Interviewer: A tryptophan sits amid the helical residues of this site on a MerR HTH family regulatory protein from Rhodospirillaceae. How does our 65-residue minibinder meet it?

The target sequence is: MTAKPSYPAIVVSAVTGIPRNTLNSWIHRGCIPGTSETVAGRARTFSFADIVSLACIAELVNCGVSIRVAAEIFSRQDLRSWIDVHQEYEEAGLPEEPFYVSIIKARDTEGRDYVDFALMYNAAELQAEVAARRLAVILDVSAIRRETAEKLRGA

The starting binder is: PSYIQIIIDFLKNLLENGDFSDEQREFYEKALEEAEEIFDAGNDDEAIHRALLDRVWAFGRANSQ

In silico complex, binder last:
């Protein structure tokens, strides 16, 4: 519903910690879905959800998750929409539960390993996931969203 | 605001901003109808709200190729 602000790549780099050359490389290789469309000759701009997604991708890459897998997860429109709605609710002072994403190794019906992810809607589900897994990469997406919003306001 | 209201707002935002096939759009539209029915009935059962959201995420995961 609300008009969405847009941000230049220099701001994105500063907020996410992604070096400018790395950000540009990911964009040029098509590894970053969900960025604003551009017309030739216009500077690329990023939405708030783009920046949060990129911050999450950066965390995953730093933990050894491939850029392809990380981008596939955080390119999803449903995650981006969930990020935007949670931000709107927080700005309105409305209560919300934090949410998390875990990256796990899973096995298909033919016994082959693949990388999968799970969404956890609250702290209780996070605790259950931690109890159930020997190894997972877990992102507190709500914390990253809040940190991103704060950096954008404070800059 | 109830958890079901955030789910409604999420589905509305998703439908407004997503680039979906007709089949995907139909699924999300039916999910929004269900969420609105839950809201209109005053149903505060968090397990029902979470089950709806889980189905939406599972659909998105299966259809995000």
């Amino acid at each position: 519903m609300t008009a969405k602000p847009s941000y230049p790549a220099i701001v994105v780099s500063a907020v996410t910690g992604i070096p400018r050359n790395t950000l540009n490389s990911w964009i040029h290789r098509g590894c970053i879905p969900g960025t604003s469309e551009t017309v030739a000759g216009r500077a690329r701009t990023f939405s708030f959800a783009d920046i949060v997604s990129l911050a999450c991708i950066a965390e995953l890459v730093n933990c050894g998750v491939s850029i392809r897998v990380a981008a596939e997860i955080f390119s999803r429109q449903d995650l981006r929409s969930w990020i935007d709605v949670h931000q709107e609710y927080e700005e309105a002072g409305l209560p919300e539960e934090p949410f998390y994403v875990s990256i796990i190794k899973a096995r298909d019906t033919e016994g082959r390993d693949y990388v999968d992810f799970a969404l956890m809607y609250n702290a209780a589900e996070l605790q259950a996931e931690v109890a159930a897994r020997r190894l997972a990469v877990i992102l507190d997406v709500s914390a990253i969203r809040r940190e991103t919003a704060e950096k954008l306001r404070g800059a | 605001p109830s958890y079901i209201q955030i789910i409604i707002d999420f589905l509305k935002n998703l439908l407004e901003n997503g680039d979906f096939s007709d089949e995907q759009r139909e699924f999300y539209e039916k999910a929004l109808e269900e969420a609105e029915e839950i809201f209109d009935a005053g149903n505060d059962d968090e397990a029902i709200h979470r089950a709806l959201l889980d189905r939406v995420w599972a659909f998105g995961r299966a259809n995000s190729q």

Designer: That is target Trp82, and binder Ile6, Phe10 and Leu53 lie against it. The binder's first helix follows the target from Gln77 to Tyr89, while its third helix reaches target Phe117, Leu119 and Tyr121. All structures and outcomes here are computed predictions, with nothing measured in a lab. Each mutant is compared with the parent sequence, meaning the best design so far.

Interviewer: What does Ser64→Ile do, near the binder's end?

Designer: Predicted binding is sharply reduced. This loop serine only grazes target Arg76, yet the mutant cannot be placed reliably on the target. So faint a contact doesn't explain the loss.

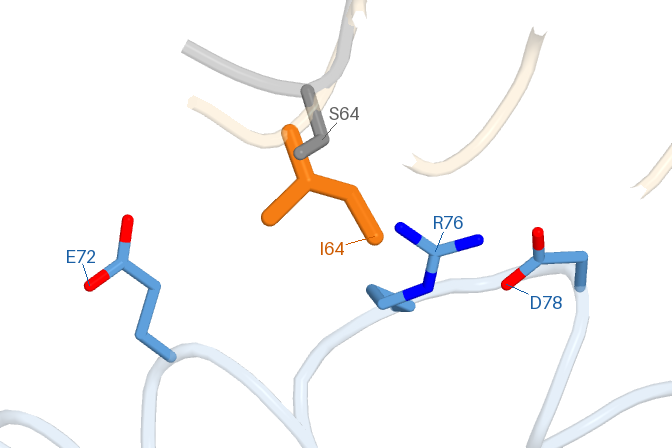
Ser64→Ile is overlaid on the parent's pose, with the old side chain gray, the new one orange, and target Glu72, Arg76 and Asp78 blue. Here and below, any dashes link polar atoms that lie close in one sampled model; the text follows the consensus of the predictions, so the two can differ.

Interviewer: And Arg50→Ser, in the third helix?

Designer: It comes out far behind in the prediction. The arginine just reaches target Glu125, and with serine no dependable binding arrangement emerges. A positive charge near that glutamate may matter despite the light contact.

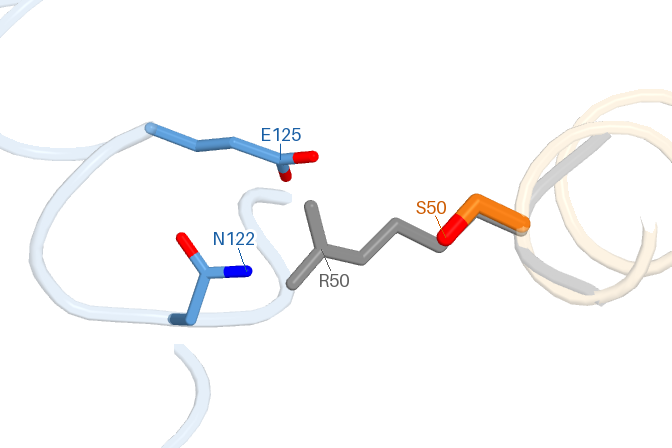
Arg50→Ser is overlaid on the parent's pose near target Asn122 and Glu125.

Interviewer: What about Arg50→Lys?

Designer: Predicted binding is improved, and Lys50 enters the parent sequence. Lysine settles against target Glu125, which arginine only brushes, suggesting that it presents the same charge with a better fit. Binder Asp19 also gains a backbone hydrogen bond to target Gln77.

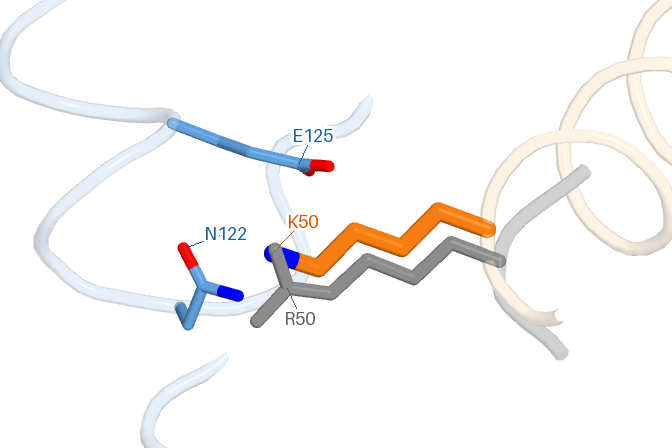
Arg50→Lys appears beside target Asn122 and Glu125.

Interviewer: How does Asn13→Tyr fare, in the first helix?

Designer: It falls far behind in the prediction. Asparagine hydrogen-bonds to target Ser81 and rests against Val85, whereas the mutant has no trustworthy placement. The ring is probably too bulky for that spot.

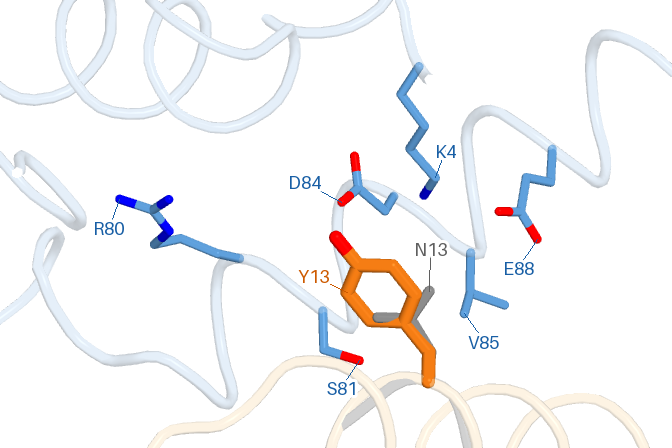
Asn13→Tyr is overlaid on the parent's pose near target Ser81, Asp84 and Val85.

Interviewer: And Ile6→Arg, in the same helix?

Designer: Predicted binding is essentially unchanged, so isoleucine stays. In the parent sequence it touches target Trp82, Val85, His86 and Tyr89. Arginine keeps Tyr89, hydrogen-bonds to His86 and forms a salt bridge with target Glu97, so polar gains may offset the lost hydrophobic packing.

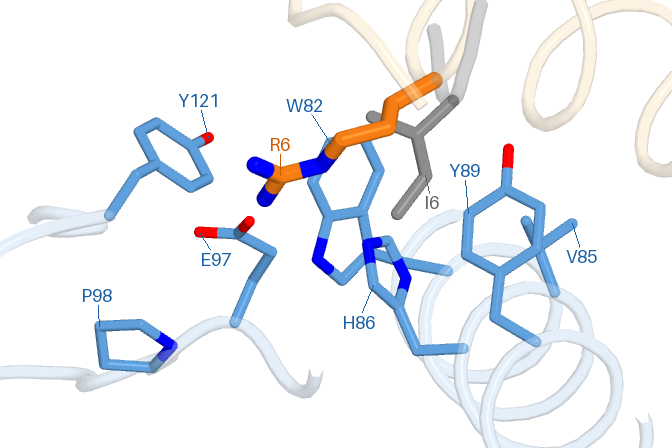
Ile6→Arg is shown among target Trp82, His86, Tyr89 and Glu97.

Interviewer: What happens with Ile6→Leu?

Designer: This mutant comes out ahead in the prediction and becomes the parent sequence. Leucine keeps isoleucine's neighbors and adds a backbone hydrogen bond to target Tyr89. Its branch lies farther from the backbone, which generally suits a helix and may ease the fit.

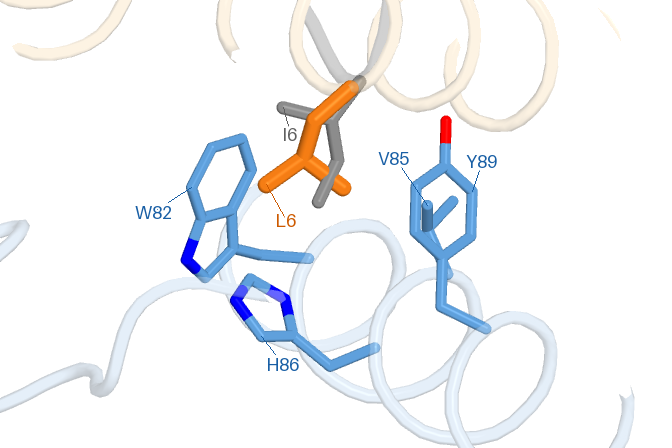
Ile6→Leu is shown with target Trp82, Val85, His86 and Tyr89.

Interviewer: What of Phe20→Leu, in the loop after that helix?

Designer: Predicted binding is greatly reduced. Phenylalanine leans on target Gln77, while leucine makes no lasting contact, and binder Leu6 and Asn13 lose some packing too. The ring may help seat the adjoining helix.

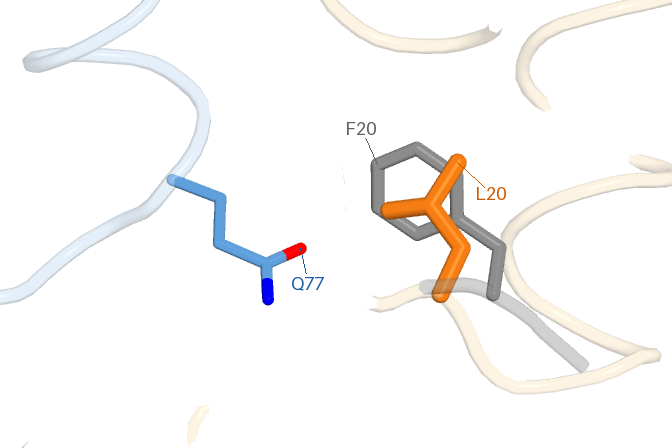
Phe20→Leu appears with target Gln77.

Interviewer: And Tyr3→Phe together with Leu6→Val?

Designer: The pair lands far behind in the prediction, with no reliable placement. In the parent's first helix, Tyr3 only skims target Tyr121, while Leu6 is well packed. Valine may be too short, but neither substitution is tested alone.

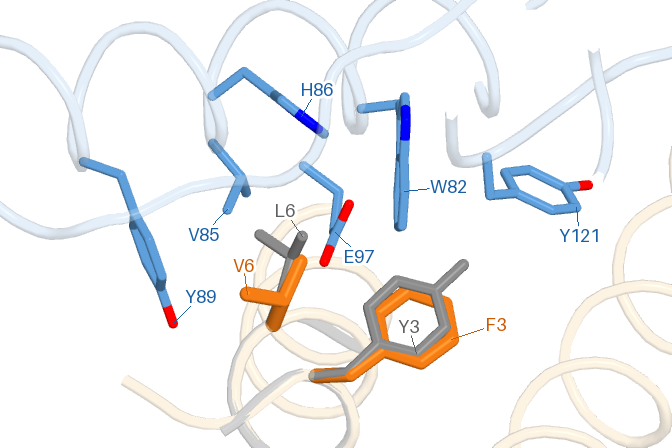
Tyr3→Phe and Leu6→Val are overlaid on the parent's pose near target Trp82, Tyr89 and Tyr121.

Interviewer: What does Asp9→Arg do, also in the first helix?

Designer: It reduces predicted binding. Aspartate hydrogen-bonds to target Tyr89. Arginine trades that bond for a salt bridge with target Glu88 and contact with Val85, while binder Pro1 and Asn13 lose some packing. The new bridge apparently doesn't cover those costs.

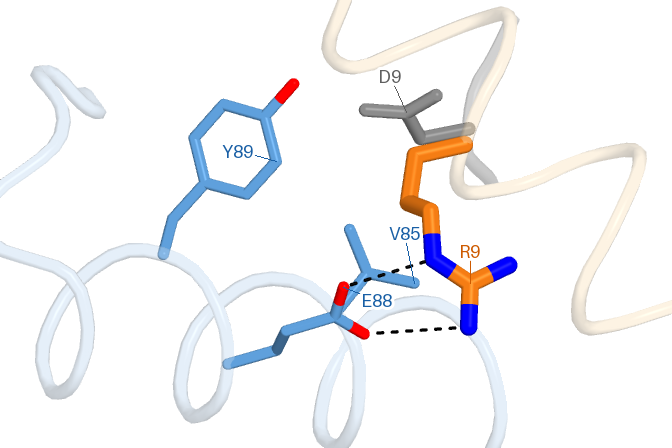
Asp9→Arg is shown beside target Val85, Glu88 and Tyr89.

Interviewer: How about Leu14→Val with Arg61→Leu, in the first and third helices?

Designer: Predicted binding is reduced by a wide margin. Leu14 touches target Gln77, Asp78 and Ser81, but valine keeps only Asp78. Leu61 still meets target Phe117, but lacks arginine's hydrogen bond to that residue's backbone and its salt bridge with target Asp116. Either substitution, or both, could be responsible.

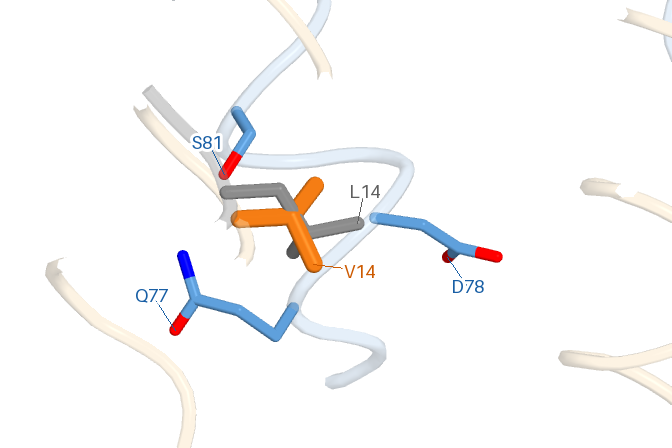
Leu14→Val appears with target Gln77, Asp78 and Ser81.

Interviewer: And Leu53→Val, in the third helix?

Designer: That comes out behind in the prediction. Leucine spans target Trp82 and Tyr121, whereas valine reaches only Tyr121. Nearby binder Trp57 also exchanges its contacts with both rings for target Arg76 and Phe117, so Leu53 may help position its neighbor.

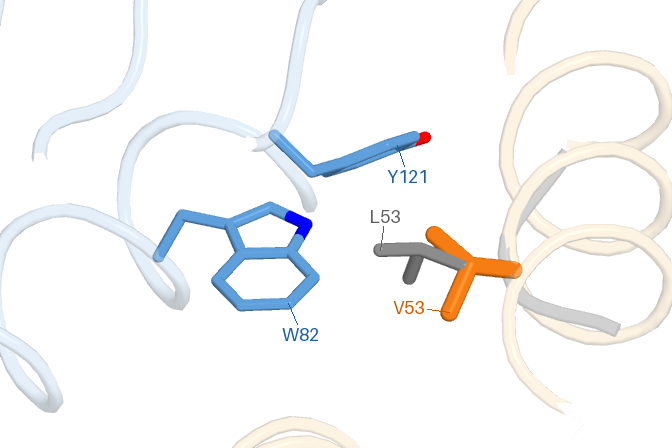
Leu53→Val is shown with target Trp82 and Tyr121.

Interviewer: What comes of Phe10→Ser plus Asp19→Thr?

Designer: Predicted binding is reduced. In the first helix, serine adds a hydrogen bond to target Ser81 and still touches Trp82, but loses the ring's packing against Asp78 and Ser81. In the loop, threonine preserves the backbone bond to target Gln77. The missing ring seems the likelier cause, though it isn't isolated.

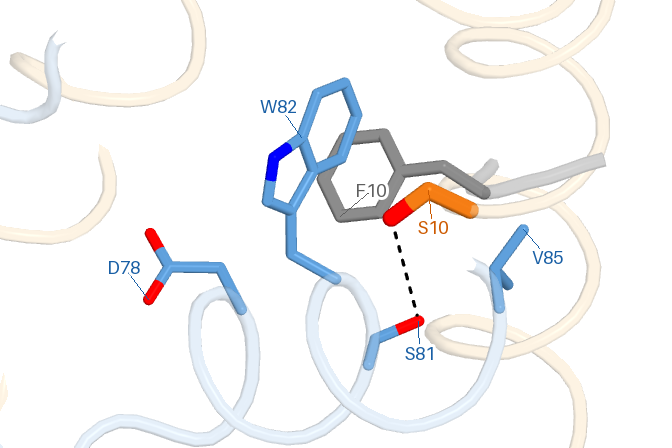
Phe10→Ser appears among target Asp78, Ser81 and Trp82.

Interviewer: And Leu6→Ala with Phe10→Leu?

Designer: The prediction puts this mutant far behind. Alanine loses target Val85 and His86 and scarcely reaches Trp82 and Tyr89, while Leu10 gives up target Asp78. Shrinking both side chains probably leaves the target helix poorly covered, but their shares can't be separated.

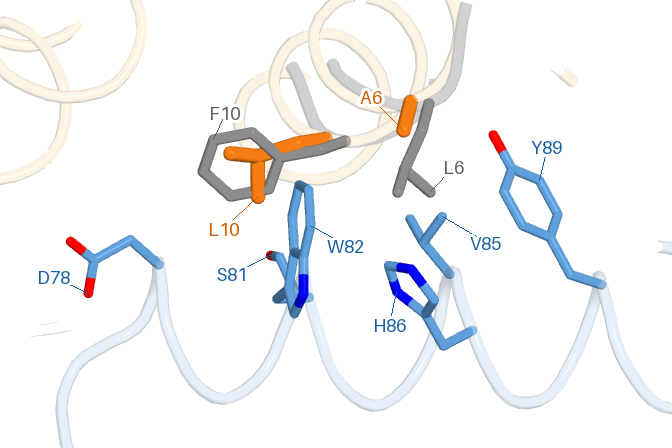
Leu6→Ala and Phe10→Leu are shown along target Asp78, Trp82, Val85 and Tyr89.

Interviewer: What about Pro1→Tyr, at the binder's tip?

Designer: It finishes behind in the prediction. Proline nestles against target Tyr89, Leu94 and Pro95, and tyrosine misses Leu94. The compact ring may suit this corner better.

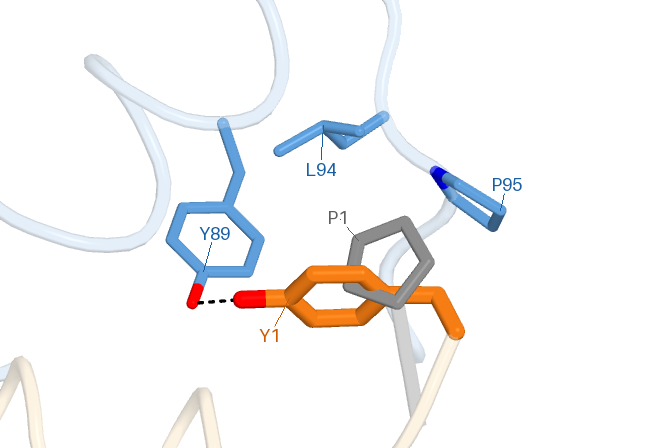
Pro1→Tyr appears beside target Tyr89, Leu94 and Pro95.

Interviewer: How does Phe20→Met do?

Designer: Predicted binding is reduced, though less than with leucine. Methionine likewise fails to hold contact with target Gln77, which suggests that a flat aromatic face matters more here than hydrophobicity alone.

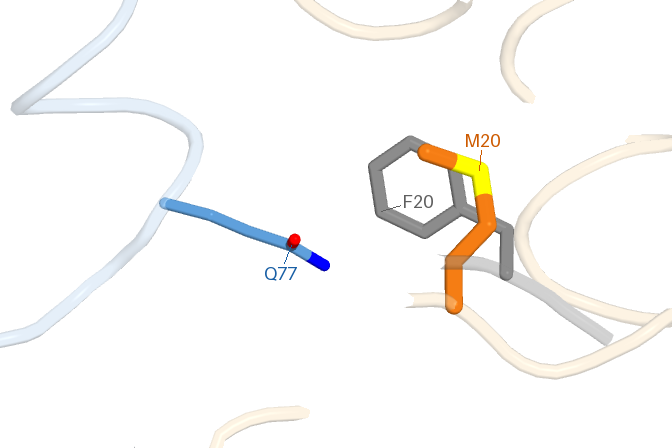
Phe20→Met is shown with target Gln77.

Interviewer: And Trp57→Met with Phe59→Tyr, both in the third helix?

Designer: Together they improve predicted binding, and both join the parent sequence. Methionine keeps tryptophan's packing against target Asp78, Leu79, Trp82, Leu119 and Tyr121. The hydrogen bond to Tyr121 goes, and a backbone bond to target Arg76 appears. Neither residue at binder position 59 holds a target contact, so methionine's flexibility is a plausible explanation, but the credit belongs to the pair.

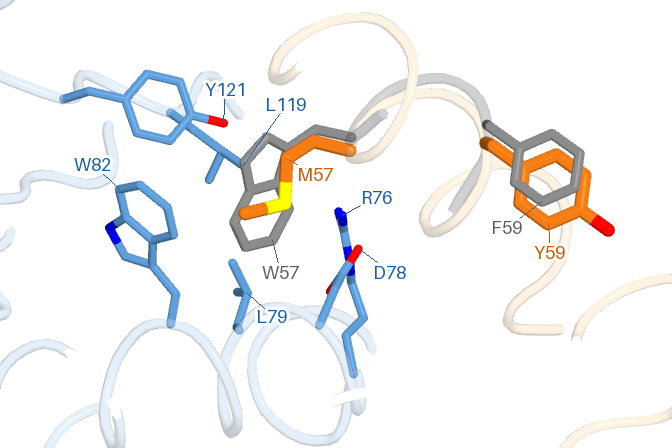
Trp57→Met and Phe59→Tyr appear with target Arg76, Leu79, Trp82, Leu119 and Tyr121.

Interviewer: What happens with Pro1→Phe and Phe10→Asp?

Designer: Predicted binding is steeply reduced, and no credible complex emerges. In the parent sequence, Pro1 touches target Tyr89 and Leu94, and Phe10 covers target Asp78, Ser81 and Trp82. Aspartate would replace that ring with a negative charge near Asp78, possibly repelling it, though the other substitution may contribute.

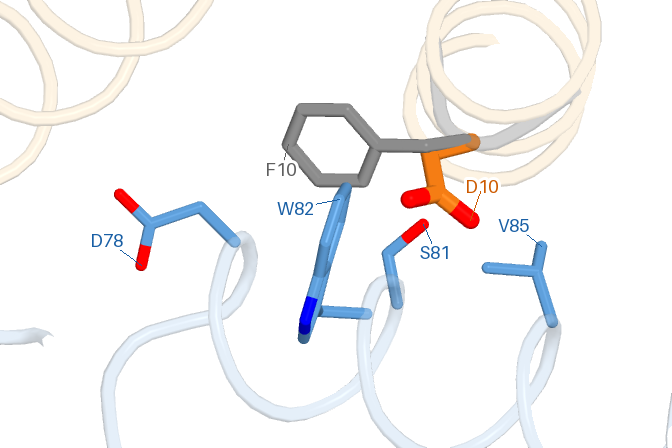
Phe10→Asp is overlaid on the parent's pose near target Asp78, Ser81 and Trp82.

Interviewer: Where does that leave the design?

Designer: The best overall carries Ile6→Leu, Arg50→Lys, Trp57→Met and Phe59→Tyr. It comes out far ahead of the start in the prediction, with a confidently modelled interface.

Its sequence is: PSYIQLIIDFLKNLLENGDFSDEQREFYEKALEEAEEIFDAGNDDEAIHKALLDRVMAYGRANSQ

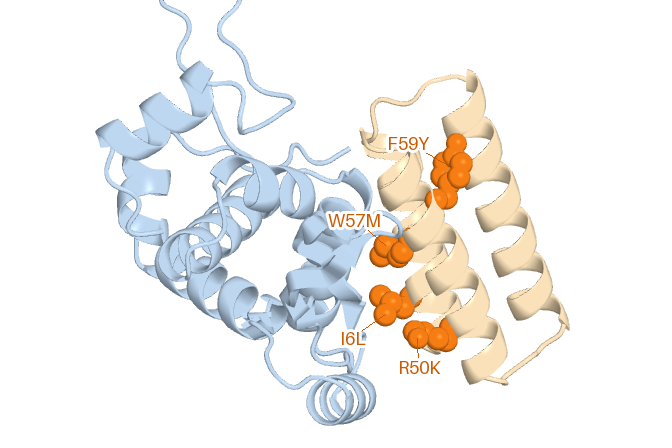
The whole final complex shows the target in pale blue and the binder in pale orange, with side chains that differ from the start as orange spheres.

Interviewer: So what does this target want from a binder?

Designer: The predictions favor substantial hydrophobic side chains around target Trp82, supplied by binder Leu6, Phe10, Leu53 and Met57, the last tested only alongside Tyr59. Binder Leu14 and an aromatic Phe20 extend that surface to target Gln77, and a compact Pro1 meets target Tyr89 and Leu94.

Around this core, they favor small polar groups, with binder Asp9 and Asn13 hydrogen-bonding to target Tyr89 and Ser81. They also favor positive charges, with binder Lys50 and Arg61 forming salt bridges to target Glu125 and Asp116, though the evidence for Arg61 and Leu14 comes from one shared mutant.

They argue against serine at binder position 50, valine at 53, tyrosine at 1 or 13, arginine at 9, losing the ring at 20 and, for unclear reasons, isoleucine at 64. Smaller side chains at 6 and 10 also look unfavorable, although those appear only in paired substitutions.